A glutamate in a surface loop of ribosomal protein eS6 from Methanococcus maripaludis marks this site: three arginines and a backbone hydrogen bond from the starting antibody Fv converge on it. Every structure and binding outcome here is a computed prediction, and none comes from an assay.

Target: MAFKVVVSDTKTGKSYQFETESTALIGKKIGDEISGSVVELEGYKLKITGGSDKCGFAMRHDIHGAMKMRVLLKEGPGYNVKEKGLRRRKSLRGNTISKDVTLINTKVVEYGSAPLGGEPESTE

Starting design: VH: QITLKESGPTLVKPTQTLTLTCTFSGFSLSTMGIGISWIRQPPGKALEWLALIRRLDRKANNPSLKSRLTVTKDTSKNQVVLTMTNMDPVDTATYYCARLGNNLAFDYWGQGTLVTVSS VL: DIQMTQSPSSLSTSVGDRVTITCRASQGISDNLAWYQQKPGKAPKLLIYEASSLESGVASRFSGSGSGTDFTFTISSLQPEDVATYFCQQSSRLPWTFGQGTKLEIK

This is the structural model for those sequences.
């Protein structure tokens, strides 16, 4: 079980992608701070801002829980009602990371001593 | 079966450089999320984290000892080496190498080696 | 650095008793806390990770709870083999730091 973790550097506007198999991410929610050590970024602190599951459904901060739910929507991310009076059920994922989440978006809230991977394609 | 074992001198003189080797088996340091740390325990005192090394030479050292510590690895030999310069009697401690697991806890430890620093 | 303060420093109690040890962090560490057991002359042994998760192969009488700054380690019914020193350790912020330990004895 591996997560892809996107780390956004708010100072530069750049983003970096990492992978992790850490179980410390399971149970964390959008808004939680995590140690950068979970993606081998020692000294960093990261804040979870979102994510998506293996089917591509986005996590919502305002839906509690770890499960995908079908909800009736009028309007929202990835959903546009083109016909008046027509509503569709849309699958959304709650705000809590589970084993079904594949992508986790984070932003840096505290920097460590090493660069984020100023050259990530060359730092293997 | 996962094992780690520390080896090196047990007695050093003040100002000398200490070199300790951790030899491990049952896992690879090339594995994502796994690391090896050096941790010491002065007699009767709390454990003190010294350094961490991971795959791809990612490292971290305790800032209080940063300039004195060097950690290197030889993945082909399953070894991690700690070098600590300018030893002092206050550095007398049992030195452990320990595996950092994906849960960010030290799940396997070597038996430790007591290093005494005295003239 | 994050200081980890354990209470009590030592404890003497009877087989079968419930044992409670606390660990306080000087700043919030979420659930990034582990508990270790160390017997004289031996390396520490991991018991609890992520504040409350039991390590594989560890007896179920050991448990942990807490989040933030205040954490509790419990042995539900003390056994003779549980005589040891117990340590907490935070993994939230470098340098990772350990508590000073609680020495547990049987009277």
């Amino acid at each position: 079980m591996a997560f892809k973790v996107v780390v956004s550097d708010t100072k530069t506007g750049k983003s970096y992608q990492f992978e992790t198999e850490s179980t410390a991410l399971i149970g964390k929610k959008i808004g939680d701070e995590i140690s950068g050590s979970v993606v081998e970024l020692e000294g960093y602190k990261l804040k979870i801002t979102g994510g998506s599951d293996k089917c591509g459904f986005a996590m919502r901060h305002d839906i509690h829980g770890a499960m995908k739910m079908r909800v009736l929507l009028k309007e929202g991310p990835g959903y546009n009602v083109k016909e008046k009076g027509l509503r569709r059920r849309k699958s959304l994922r709650g705000n809590t990371i589970s084993k079904d989440v594949t992508l986790i978006n984070t932003k840096v809230v505290e920097y460590g001593s090493a660069p984020l991977g100023g050259e990530p394609e060359s730092t293997e | 079966q996962i094992t780690l074992k520390e080896s090196g001198p047990t007695l050093v003189k003040p100002t000398q450089t200490l070199t300790l080797t951790c030899t491990f088996s049952g896992f690879s340091l090339s594995t994502m999320g796994i690391g090896i740390s050096w941790i010491r325990q002065p007699p009767g005192k709390a454990l003190e984290w010294l350094a961490l090394i991971r795959r791809l030479d990612r490292k971290a050292n305790n800032p209080s000892l940063k300039s004195r510590l060097t950690v290197t690895k030889d993945t082909s030999k399953n070894q991690v080496v700690l070098t600590m310069t300018n030893m002092d009697p206050v550095d007398t401690a049992t030195y452990y190498c320990a595996r950092l697991g994906n849960n960010l806890a030290f799940d396997y430890w070597g038996q430790g080696t007591l290093v005494t620093v005295s003239s | 650095d994050i200081q980890m303060t354990q209470s009590p420093s030592s404890l003497s109690t009877s087989v079968g008793d419930r044992v409670t040890i606390t660990c306080r962090a000087s700043q919030g560490i979420s659930d990034n806390l582990a508990w270790y057991q160390q017997k004289p002359g031996k390396a520490p042994k991991l018991l609890i990770y992520e504040a409350s998760s039991l390590e594989s192969g560890v007896a179920s009488r050991f448990s942990g709870s807490g989040s933030g700054t205040d954490f509790t380690f419990t042995i539900s019914s003390l056994q003779p083999e549980d005589v040891a020193t117990y340590f907490c350790q935070q993994s939230s912020r470098l340098p990772w730091t350990f508590g000073q330990g609680t020495k547990l004895e049987i009277k």

Numbering runs sequentially along each chain. Binder residues carry VH or VL, and unprefixed residues belong to the target. The glutamate is E40, met by VH G33, VH R54, VH R55 and VH R58. Nearby, VH M32 and VH N102 cover the stretch from E19 to S22, while the light chain reaches T23, K28 and K45. Each mutant is built on and compared with the incumbent, the best design so far.

The first mutant pairs VH R54→S with VH A60→K. The arginine lies against E40, forms a salt bridge with E42 and hydrogen-bonds to the S37 backbone; the alanine touches E42. Predicted classification: strongly affinity-reducing. No reliable pose emerges, so there are no new contacts to read. Losing the arginine's network or crowding E42 could each be responsible.

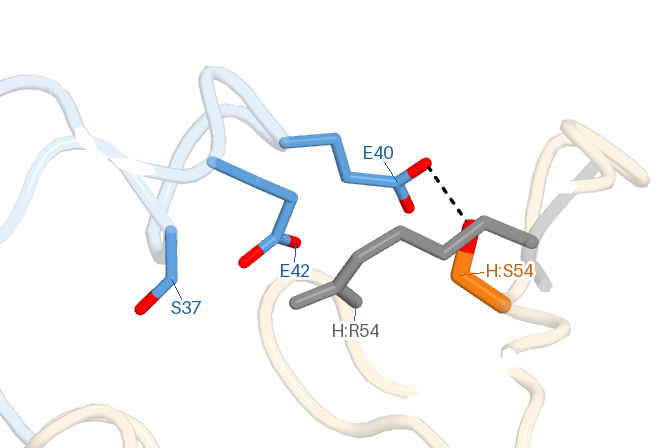
VH R54→S beside S37, E40 and E42, with the old side chain gray, the new one orange and target residues blue. Only one of the repeated predictions is pictured each time, with dashes for its possible hydrogen bonds; the discussion ignores those that don't recur across predictions.

VH M32→K replaces a methionine lying along E19, T20 and E21. The change seems to do little to predicted binding, and the incumbent stays. The lysine forms salt bridges with E19 and E119, and VH R55 also reaches E119, but packing on T20 and E21 disappears. The new charge pairs may merely offset the lost contacts.

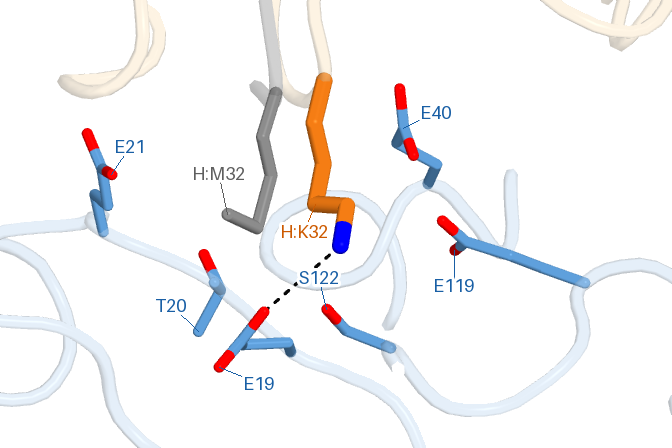
VH M32→K with E19, T20, E21 and E119.

VH L56→D alters a residue with no stable target contact, and VL S92→D one that hydrogen-bonds to K45. Applied to this binder, the pair is predicted to be beneficial for binding, and it becomes the incumbent. VL D92 makes a salt bridge with K45, while VH D56 still has no partner. Firmer engagement of K45 is the likely reason, although this mutant does not separate the replacements.

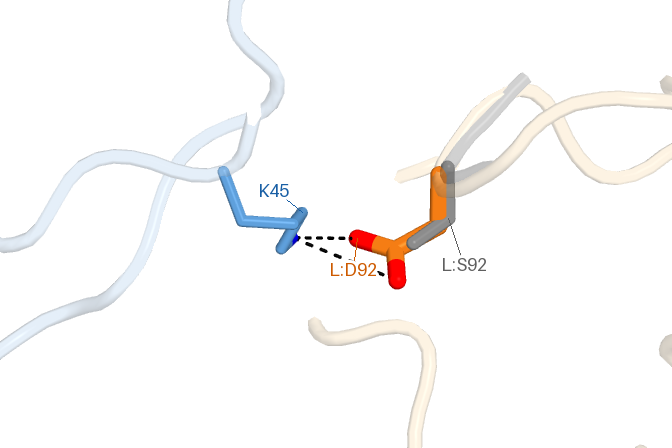
VL S92→D next to K45.

VH M32→F comes with VL R93→G. The methionine covers E19 to E21; the arginine pairs with E110 and rests against the like-charged K45. For this binder, the combination is predicted to hinder binding severely. The phenylalanine leaves E21 and reaches F18, V39 and E40, and the glycine holds no contact. A rigid ring may disturb the surroundings of E40, but its effect is entangled with the arginine's removal.

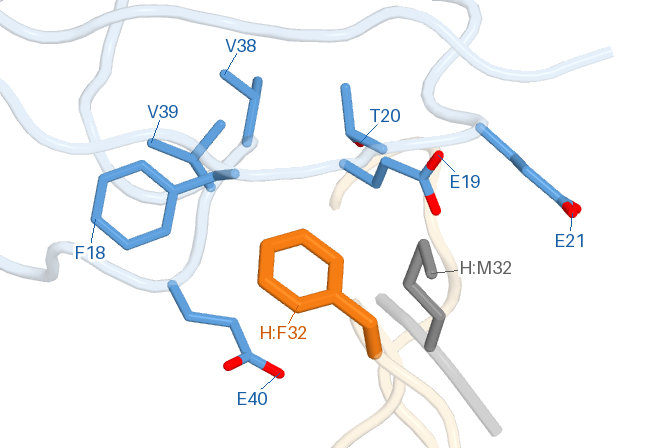
VH M32→F among F18, E19, T20, E21, V39 and E40.

VH R58→K changes an arginine that, in the incumbent, only grazes F18, E40, L41 and G118. Modelled binding holds, and the replacement is not kept. The lysine gains a salt bridge with E40, which perhaps adds little because VH R55 already pairs with that carboxylate.

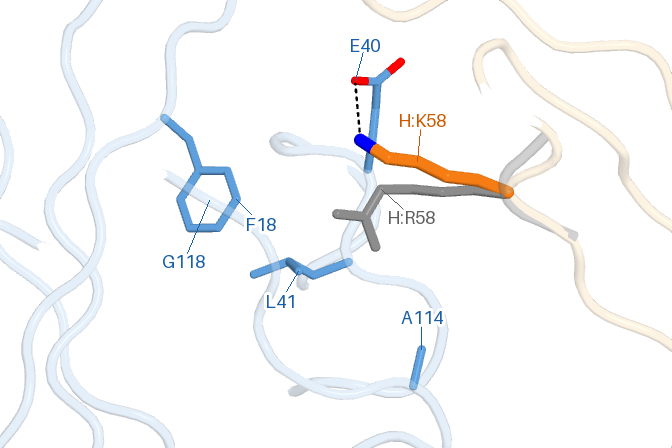
VH R58→K near F18, E40, L41 and G118.

VH N102→L and VH N103→Q both sit in CDR-H3. The first asparagine touches E21 and makes a backbone hydrogen bond to S22; the second just brushes T23. Predicted classification: affinity-neutral, leaving the incumbent in place. Leucine keeps the S22 bond but gives up E21, and glutamine finds no lasting partner. Hydrogen bonds to S37 and T23 drop out elsewhere, while VL W96 gains contact with E42. A bond made through the backbone plausibly explains why the side chain can vary.

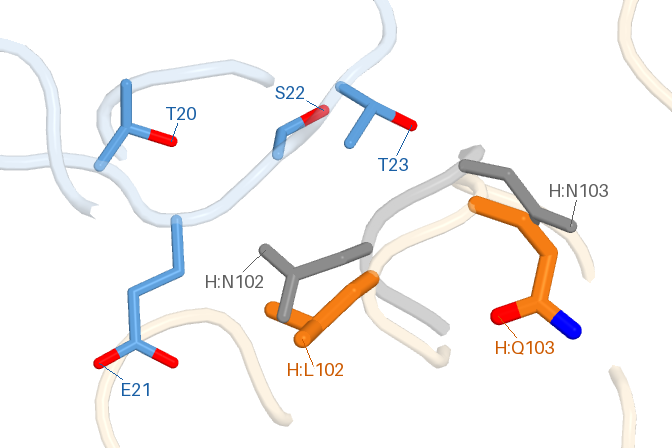
VH N102→L and VH N103→Q along T20, E21, S22 and T23.

VH R54→Y and VL R93→K replace two arginines, the first contacting S37, E40 and E42, the second K45 and E110. The double change seems to hurt predicted binding badly. The complex cannot be placed with confidence. Since lysine preserves a charge and tyrosine removes one beside two glutamates, suspicion falls on the VH replacement, though only on chemical grounds.

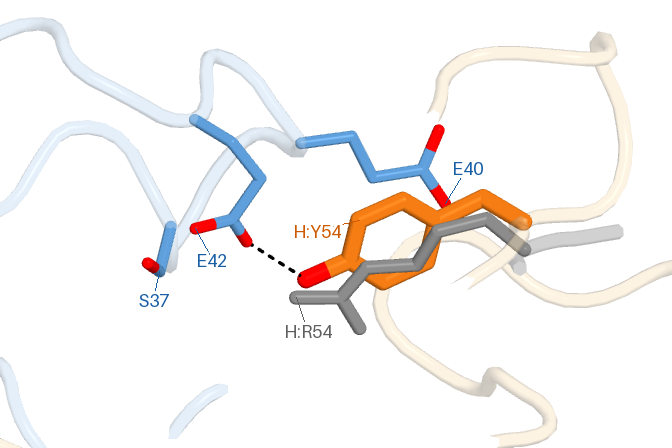
VH R54→Y with S37, E40 and E42.

VL D92→S and VL R93→K change neighbours in CDR-L3 that form salt bridges with K45 and E110, respectively. Applied to the incumbent, they are predicted to be detrimental to binding. The lysine retains the E110 bridge, whereas the serine scarcely reaches K45, and the arginine's packing there is gone too. A looser hold on K45 is the probable cost, and either replacement could contribute.

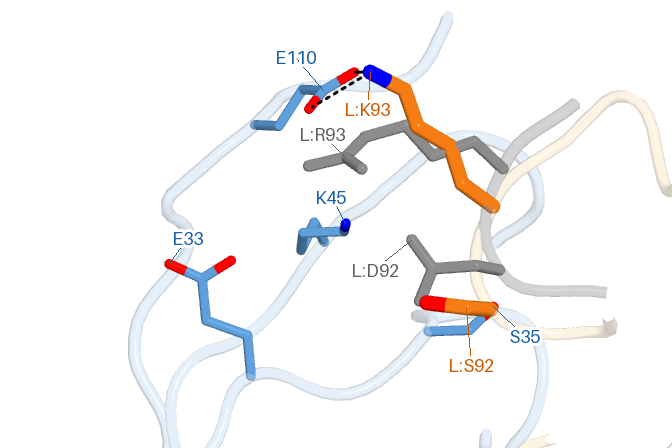
VL D92→S and VL R93→K near E33, S35, K45 and E110.

VL D31→N acts on the salt bridge partner of K28, and VL R93→Y on the arginine between K45 and E110. For this binder, the pair is computed to be binding-neutral and is not carried forward. Asparagine hydrogen-bonds to K28, and tyrosine leans on K45. Both salt bridges vanish, suggesting that neither is essential when neutral contacts remain.

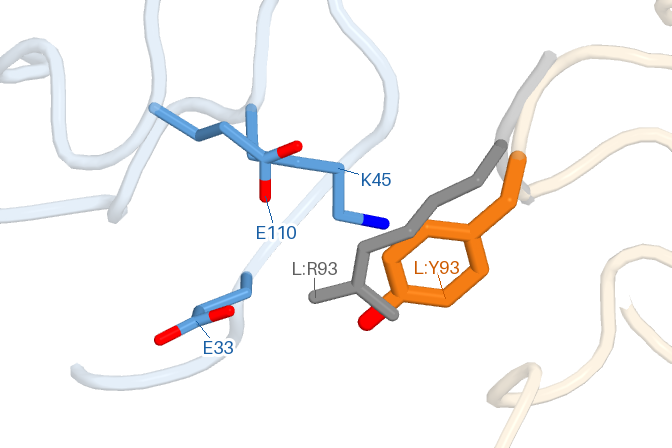
VL R93→Y beside E33, K45 and E110.

VH N102→H replaces the asparagine that meets E21 and S22. Predicted binding holds, and the incumbent is unchanged. Histidine keeps both contacts and adds a hydrogen bond to E21. That bond may do no more than replace one the glutamate would make with water.

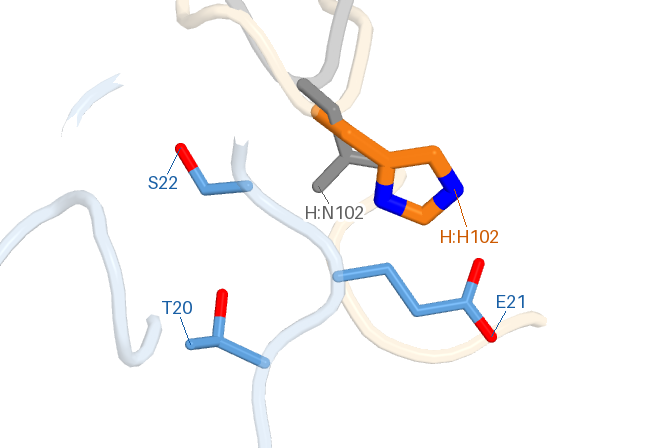
VH N102→H against T20, E21 and S22.

VH M32→F and VH A60→G alter the methionine on E19 to E21 and the alanine on E42. Predicted classification: strongly affinity-reducing. The ring again trades E21 for E40, glycine loses touch with E42, and VH D56 ends up near the like-charged E40. Two large losses now share the phenylalanine, which makes it suspect without isolating it.

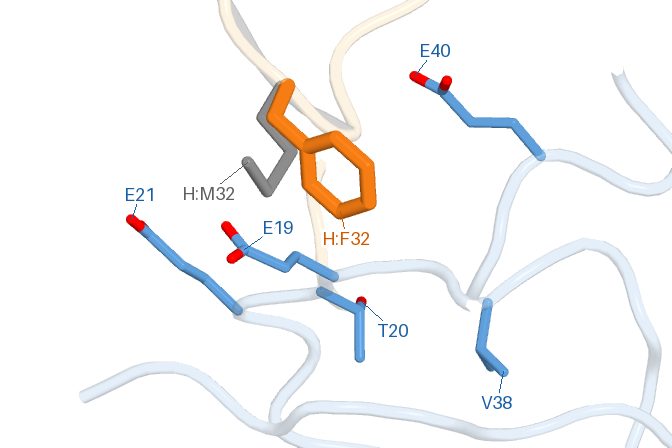
VH M32→F with E19, T20, E21, V38 and E40.

VH G33→F puts a ring on the glycine whose backbone hydrogen-bonds to E40. The change seems to hurt greatly in the prediction. No dependable pose remains to show why. The likely explanation is steric: where the main chain itself approaches the target, a large side chain may have nowhere to go.

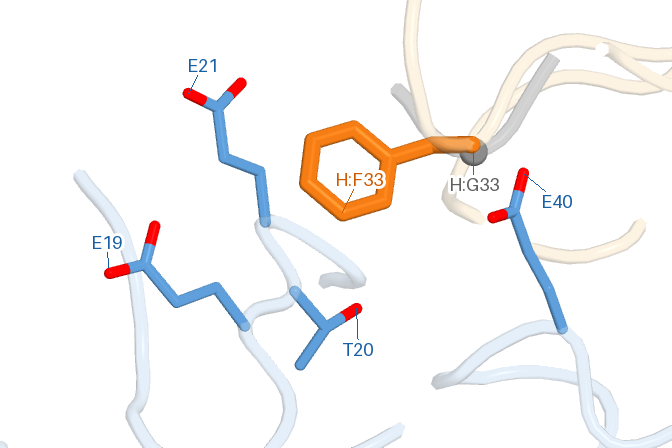
VH G33→F near E19, T20, E21 and E40.

VH A60→N accompanies VH N102→H; the old residues touch E42 and the E21–S22 pair, respectively. Applied together, the replacements are predicted to be detrimental to binding. VH N60 hardly contacts E42, the histidine keeps the S22 bond, and VL E50 loses its hydrogen bonds to T23 and A24. Because the histidine alone is neutral, VH A60→N is the likelier cause. A methyl group may fit beside E42 better than a larger amide.

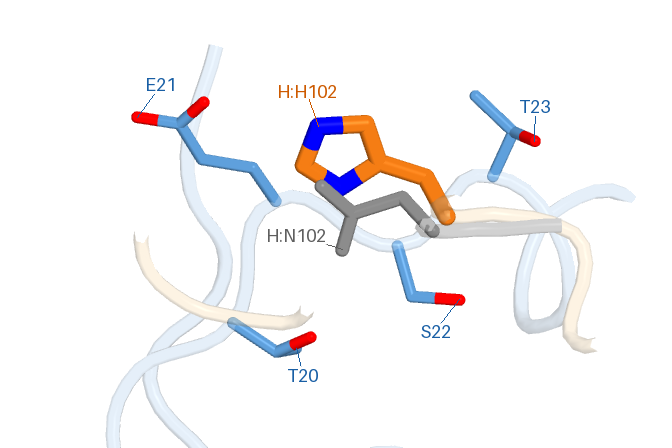
VH N102→H alongside T20, E21, S22 and T23.

VL D92→W exchanges the aspartate paired with K45 for a large aromatic residue. For this binder, the replacement is predicted to help binding, and the mutant becomes the incumbent. Tryptophan spreads across E33, I34, S35 and K45 and makes a backbone hydrogen bond to K45. Covering these strand residues apparently outweighs the salt bridge. Taken with serine and aspartate, this suggests that the position rewards fuller engagement of the K45 patch, with or without a charge.

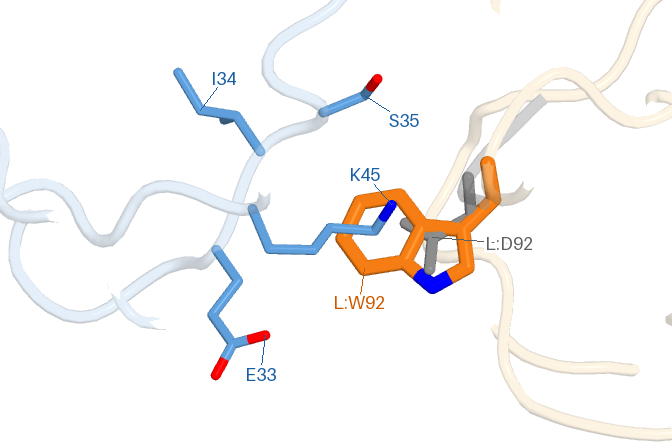
VL D92→W with E33, I34, S35 and K45.

VH D56→K reverses a charge that has no steady partner, and VL R93→G removes the arginine that pairs with E110 close to K45. Predicted binding improves slightly, and both replacements enter the incumbent. The lysine makes no stable contact and the glycine only skims K45, but VH R54 gains packing on E42 and VH R55 on E40. Less repulsion, near either the acidic loop or K45, could explain the gain. The glycine's acceptance here also points further toward VH M32→F as the trouble in their earlier pairing, although the background differs.

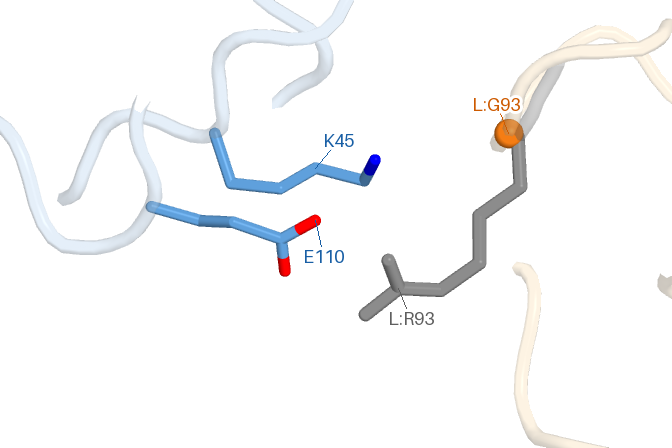
VL R93→G near K45 and E110.

VH R54→Y is combined with VL S30→N. The arginine holds S37, E40 and E42, and the serine lies at the edge of contact with K28. Predicted classification: affinity-reducing. Tyrosine still lies against both glutamates and hydrogen-bonds to E42, but the salt bridge and the S37 bond are lost, and VH M32 shifts away from E19 and E21. The asparagine's new hydrogen bond to the E33 backbone apparently cannot make up the difference.

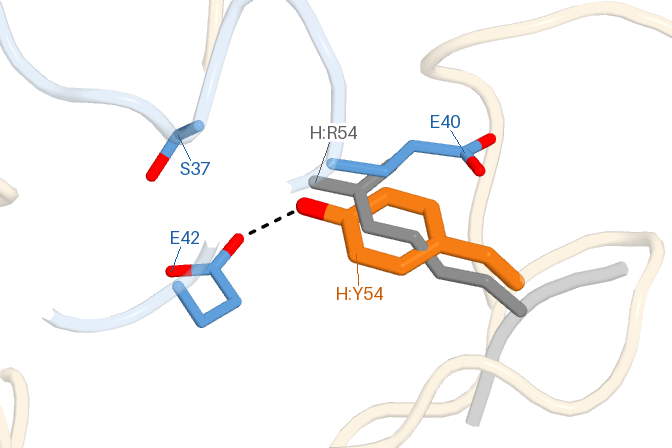
VH R54→Y beside S37, E40 and E42.

The best design overall carries VH L56→K, VL S92→W and VL R93→G relative to the start. It is predicted to bind far better than the starting design, with a confidently modelled interface.

Final design: VH: QITLKESGPTLVKPTQTLTLTCTFSGFSLSTMGIGISWIRQPPGKALEWLALIRRKDRKANNPSLKSRLTVTKDTSKNQVVLTMTNMDPVDTATYYCARLGNNLAFDYWGQGTLVTVSS VL: DIQMTQSPSSLSTSVGDRVTITCRASQGISDNLAWYQQKPGKAPKLLIYEASSLESGVASRFSGSGSGTDFTFTISSLQPEDVATYFCQQSWGLPWTFGQGTKLEIK

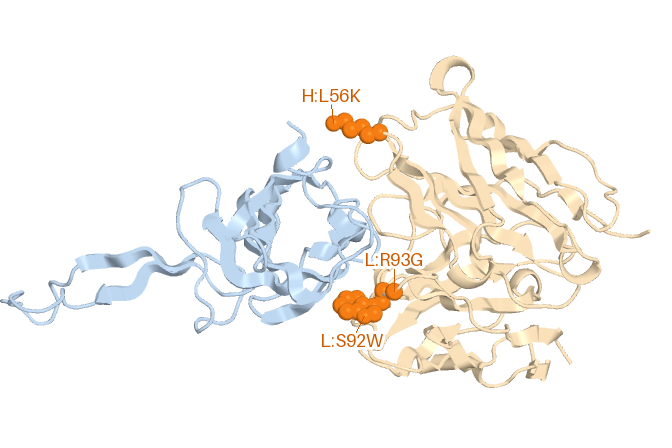
The final complex, with the target pale blue, the binder pale orange and side chains that differ from the start as orange spheres.

The predictions favor a binder that meets the E40–E42 loop with positive charge and a close fit. That means arginine at VH 54, supported by the untested VH R55, with glycine at VH 33 and alanine at VH 60. Every mutant altering VH R54 or VH A60 loses ground, though always with a second replacement present. Along E19 to E21, they favor a flexible side chain at VH 32, either methionine or lysine. On the patch formed by E33 to S35 and K45, they favor tryptophan at VL 92, the only replacement predicted to improve binding on its own.

There is more latitude at VH 58, VH 102, VH 103, VL 31 and VL 93, where gaining or losing a polar contact often changes little. The predictions argue against phenylalanine at VH 33 and probably at VH 32, against removing the charge at VH 54, and against leaving K45 thinly covered.